# Minibinder design against a Microbacteriaceae MarR regulator

The target is a DNA-binding transcriptional regulator of the MarR family from Microbacteriaceae. The site is mostly helical, and it combines a polar, arginine-rich surface with a stretch of nonpolar side chains.

Target sequence: MTNESSLDRAEIAARLALSVGRLNRRIRATSDTLTPGQISALSTIVRCGPIRPGDLARVERVAAPTITRLLADLETKKLVTRTADPDDGRSFFVGSTDAGAEAILRARTERAQHVLELFEELTDEQIAQLAGALDALDTAAGLTQNP

The binder has 70 residues and meets the site with two helices.

Starting design: SDSELMRMWDEMLDAYREAVGAVNRARAAAGDEDDDDDEADEEAERILENIFGLLQILATLSYLISRASQ

Nothing here is measured: both the structures and the outcomes come from computational prediction. Each step makes substitutions in the incumbent, the best design so far, and they carry forward only if the variant replaces it.

## The polar patch and the middle of helix 2

Step 1 adds R17W and S62V, which should make binding much weaker. In the incumbent, binder R17 on helix 1 hydrogen-bonds to target S40 and T44, lies against V59 and forms a salt bridge with E60. Binder S62 on helix 2 only grazes target L134. The variant cannot be placed reliably on the target. Loss of the arginine's polar network is the likelier cause, though the two changes are not separated.

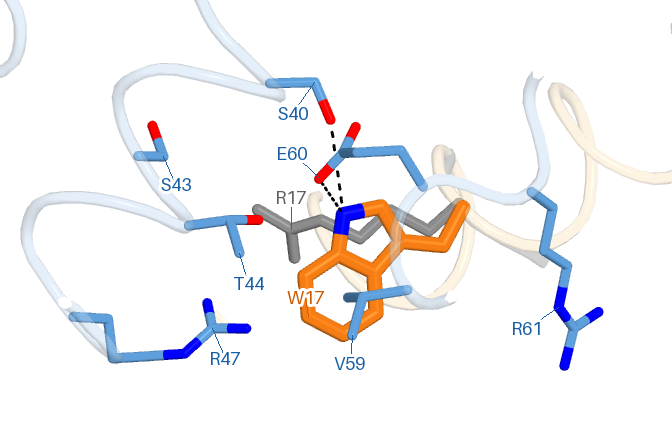
R17W near target S40, T44, V59 and E60, with the old side chain gray, the new one orange and target residues blue. Here and below, any dashes link polar atoms that lie close in one sampled model; the text goes by what most predictions agree on, which may be fewer bonds.

In step 2, V20E with I57V is predicted to weaken binding severely. Binder V20 rests against target R61, and binder I57 against target L23 and I27. No dependable complex emerges after the change. A shorter side chain at 57 may leave a nonpolar gap, or glutamate may fit poorly at 20 despite the nearby positive charge.

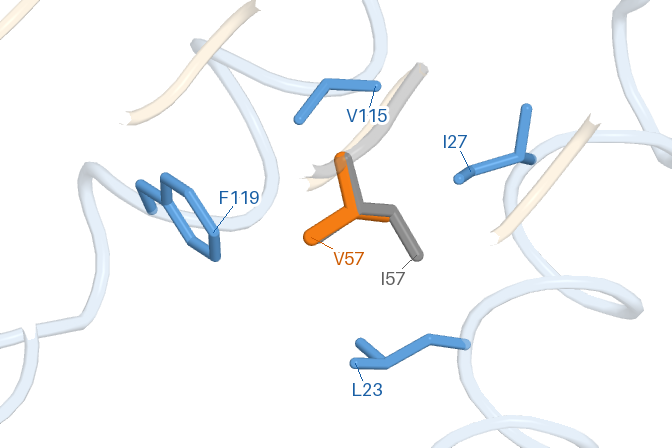
I57V beside target L23, I27, V115 and F119.

Step 3 combines Y16L, R17A, F52Y and L61I, rendering the modelled binder far less sticky toward the target. The incumbent's Y16 and F52 flank target P36, while its L61 meets target F119, L130 and L134. Alanine cannot make the side-chain bonds of binder R17, but with both helices altered and the variant's placement uncertain, no single substitution can be blamed.

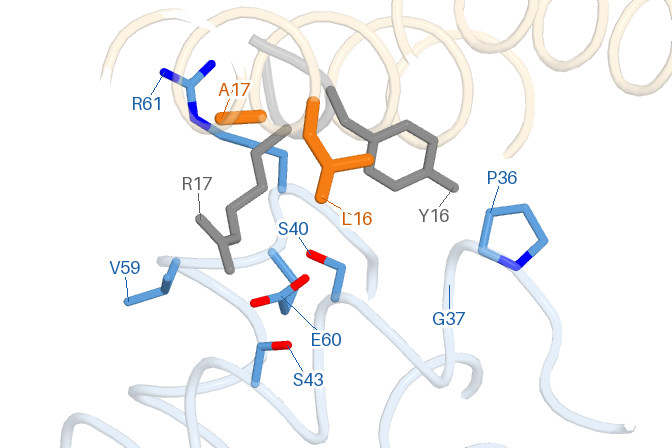
R17A and Y16L, overlaid on the earlier design's pose, near target P36, S40, V59 and E60.

Adding Q56K alone in step 4 should make binding much weaker. Binder Q56 lies along target R111 and hydrogen-bonds to it, whereas the lysine variant finds no convincing placement. Lysine cannot accept a hydrogen bond from arginine and brings a like charge, which probably explains the loss.

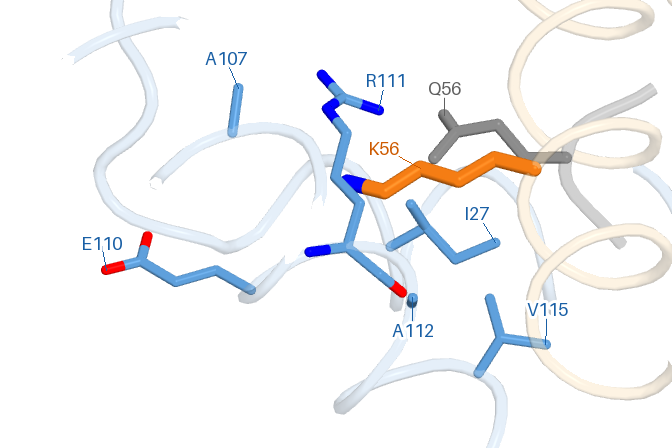
Q56K, overlaid on the earlier design's pose, near target R111, A112 and V115.

In step 5, L13M, R17K, R25M and L61N together are predicted to weaken binding. Binder K17 keeps the salt bridge to target E60, but loses the bond to the S40 backbone and sits near the positive R47. Binder N61 still touches target F119 while giving up L130 and L134. These losses seem to outweigh the apparent gains: binder M13 reaches target I39, binder M25 removes a like charge near target R61, and binder W9 gains a hydrogen bond to target S43.

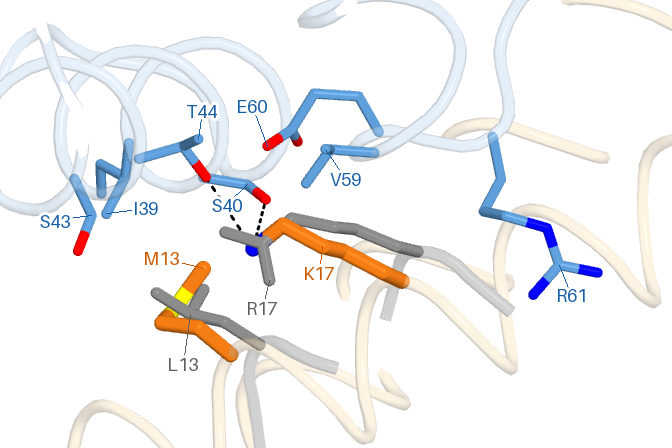
R17K and L13M near target I39, S40, T44 and E60.

Step 6, R17Y alone, leaves the binder far less sticky in the prediction, with no trustworthy bound arrangement. Tyrosine can hydrogen-bond, but it has no positive charge to pair with target E60. Its rigid ring is also unlikely to reproduce arginine's reach to target S40 and T44.

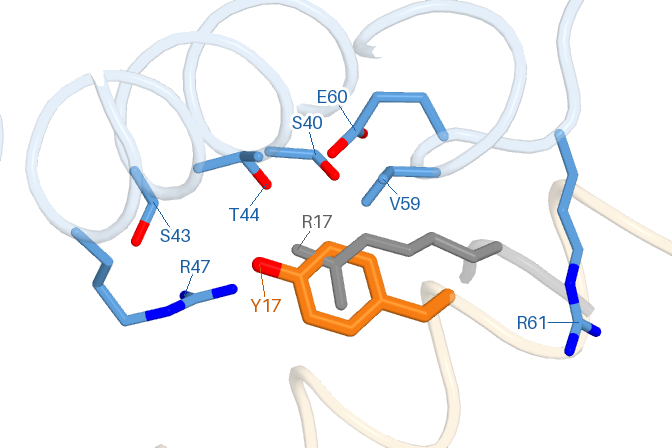
R17Y among target S40, T44, R47 and E60.

## The nonpolar stretch and the surface around target R108

Adding E45L and T60E in step 7 should weaken binding greatly. Binder E45 has no lasting contact with the target, while binder T60 sits against target V115 and L116. The variant's position is unresolved. Burying a carboxylate against nonpolar side chains is costly, so T60E is the more plausible cause.

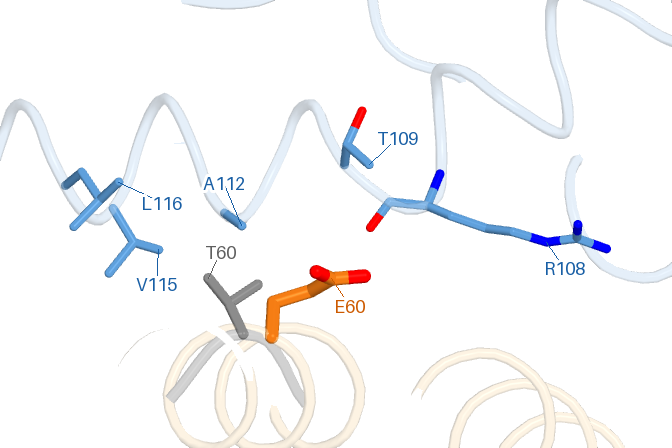
T60E facing target A112, V115 and L116.

In step 8, M6R is predicted to leave binding about the same, and the starting design remains the incumbent. Like methionine, binder R6 lies against target R108, although it now brings a like charge close. Elsewhere, binder L61 loses target L130 and binder L64 loses target F119. The interface appears to tolerate these changes.

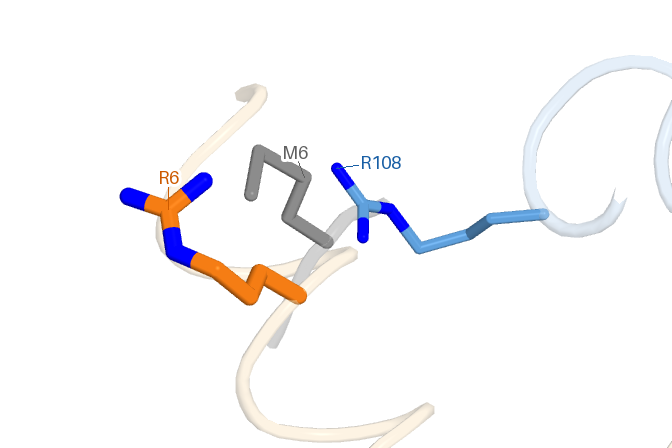
M6R next to target R108.

Step 9 pairs T60V with S62R and renders the modelled binder stickier, so both carry forward. Binder V60 keeps the contacts with target V115 and L116, offering a methyl group where threonine has a hydroxyl. Binder R62 lies along target L134, which serine hardly reaches, and forms a salt bridge with target D138. Binder F52 also picks up target R111. The better nonpolar match, the new charge pair or both could account for the gain.

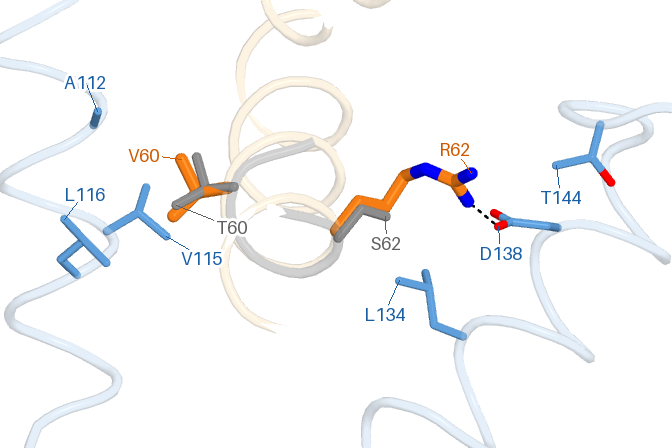
T60V and S62R with target V115, L116, L134 and D138.

Adding W9E and L64W in step 10 should make little difference to binding, and neither is kept. Binder E9 gives up tryptophan's contact with target I39 but forms a salt bridge with R108. Binder W64 retains target L116 and F119 and extends to I127, and a backbone hydrogen bond appears between binder E49 and target N24. Gains and losses may cancel.

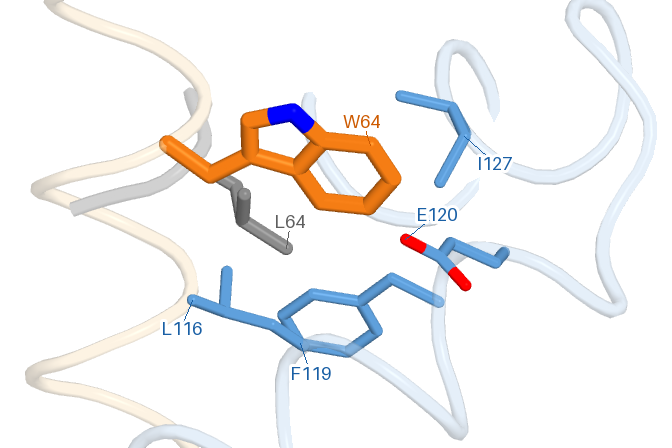
L64W near target L116, F119 and I127.

In step 11, M6W, W9Y, L13Q and V20N are predicted to weaken binding sharply. Binder W6 reaches target L105, and binder Y9 and Q13 hydrogen-bond to the target's A112 backbone and S40, respectively. However, position 9 loses its packing against target I39 and R108, and binder N20 only brushes target R61 and its neighbours. Binder R17 and N24 also lose their bonds to the target backbone at S40 and R61. This suggests that helix 1 is seated less well, despite its new hydrogen bonds.

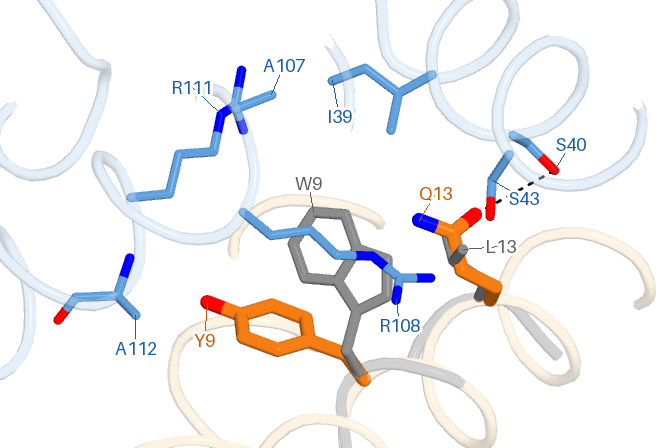
W9Y and L13Q near target I39, S40, R108 and A112.

Step 12, M6A alone, makes the binder stickier in the prediction and joins the incumbent. Methionine rests on target R108, which alanine scarcely reaches, so the contacts do not explain the gain. Alanine's strong helix preference, or the room it leaves for its neighbours, may contribute.

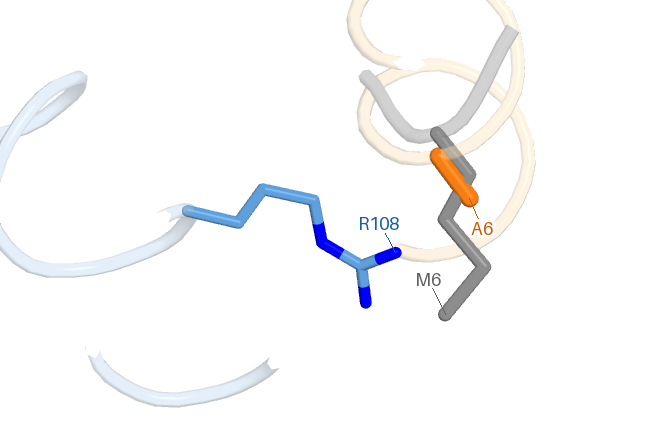
M6A beside target R108.

Adding W9D and V20D in step 13 should make binding far weaker. In this incumbent, binder W9 touches target I39, A107, R108 and R111, and binder V20 still meets target R61. The variant yields no reliable complex. Although both positions face arginines, aspartate is short, offers little packing surface and tends to destabilize helices. That may be why this pair fares worse than the variant with glutamate at 9.

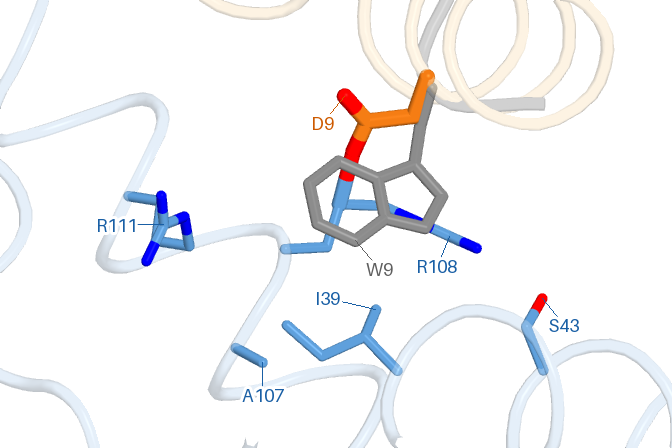
W9D among target I39, A107, R108 and R111.

## Helix 2 along the target's C-terminal helices

In step 14, I65V is predicted to leave binding essentially unchanged and is not retained. Binder V65 keeps the contact with target A131 and adds L134. Either branched, nonpolar side chain seems adequate near this end of the helix.

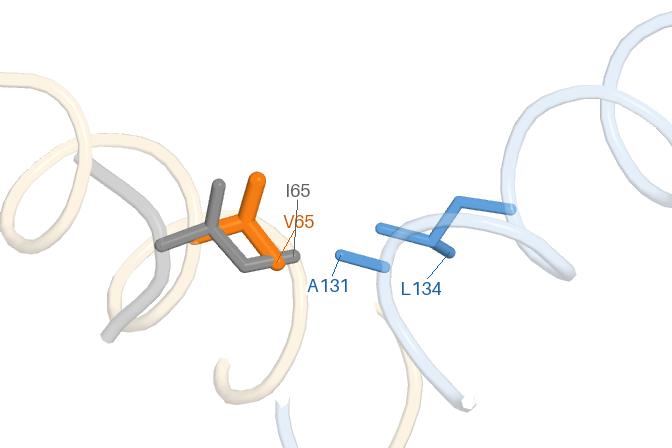
I65V next to target A131 and L134.

Step 15 introduces W9F, E11R, Q56F and V60F, which together render the modelled binder stickier and all carry forward. Binder F56 gives up glutamine's hydrogen bond to target R111 but lies across R111, A112 and V115. Binder F60 covers target A112, V115 and L116, although neither it nor binder L64 now reaches F119. Binder F9 keeps target I39 and R108 while dropping A107 and R111, and position 11 has no persistent contact before or after. Aromatic packing around target A112 and V115 is a plausible source of the gain, but no substitution is tested alone.

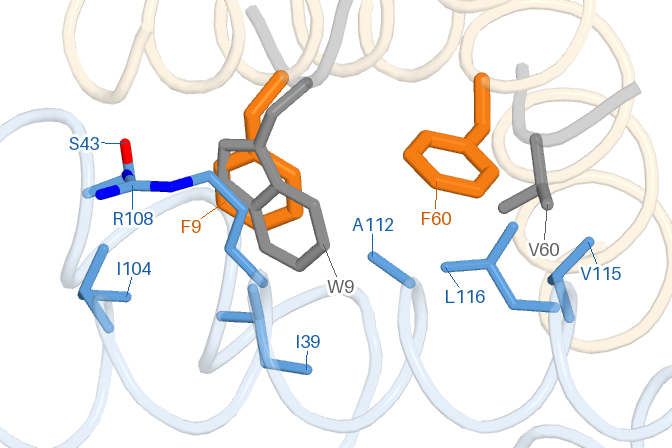
W9F and V60F with target I39, R108, A112, V115 and L116.

Adding E18W and F60Y in step 16 should make binding weaker, so the incumbent stands. Binder E18 forms a salt bridge with target R61, which tryptophan merely skims. Binder Y60 touches the same target residues as phenylalanine but brings a hydroxyl to a nonpolar surface, and binder L58 loses target L143. Either the missing charge pair or the hydroxyl could be responsible.

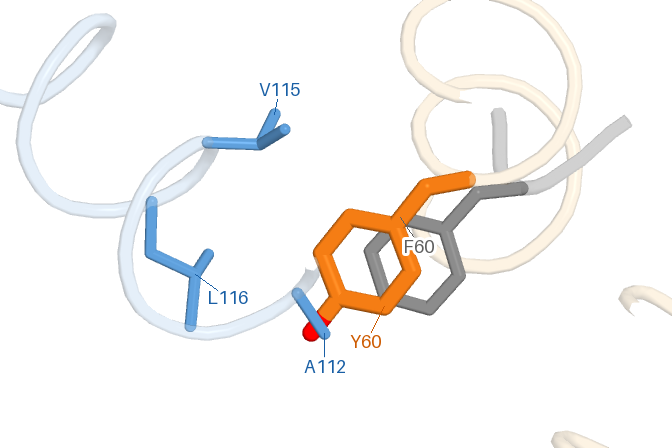
F60Y against target A112, V115 and L116.

## The whole interface

The best design comes from step 15 and is predicted to bind far better than the start, with a confidently modelled interface. Its net substitutions are M6A, W9F, E11R, Q56F, T60F and S62R.

Final design: SDSELARMFDRMLDAYREAVGAVNRARAAAGDEDDDDDEADEEAERILENIFGLLFILAFLRYLISRASQ

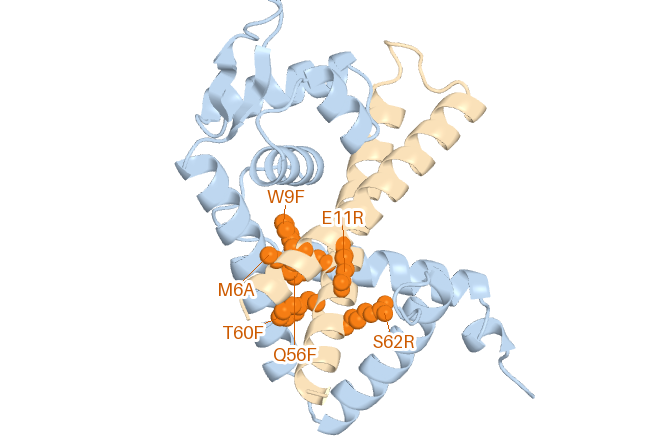
The final complex, with the target pale blue, the binder pale orange and side chains that differ from the start shown as orange spheres.

On binder helix 1, the predictions favor arginine at 17 to engage target S40, T44 and E60. Every variant that replaces it does worse, including one with lysine. The best design also keeps acidic residues at 10 and 18 opposite target R47 and R61, and has a small alanine at 6. Its F9 sits against target I39 and R108, while its Y16 joins F52 from helix 2 around target P36.

On binder helix 2, the predictions favor a nonpolar face: phenylalanines at 56 and 60 over target A112 and V115, isoleucine at 57 against target L23 and I27, and leucine at 61 against target F119 and L134. Binder R62 is less certain, since it arrives with another substitution and its salt bridge is absent from the final contacts.

The clearest things to avoid in the binder are tyrosine at 17 and lysine at 56, each predicted to be very damaging alone. On the weaker evidence of combined substitutions, the predictions also disfavor aspartate at 9, loss of the acid at 18, acidic or amide replacements for valine at 20, glutamate or tyrosine at 60, and asparagine at 61.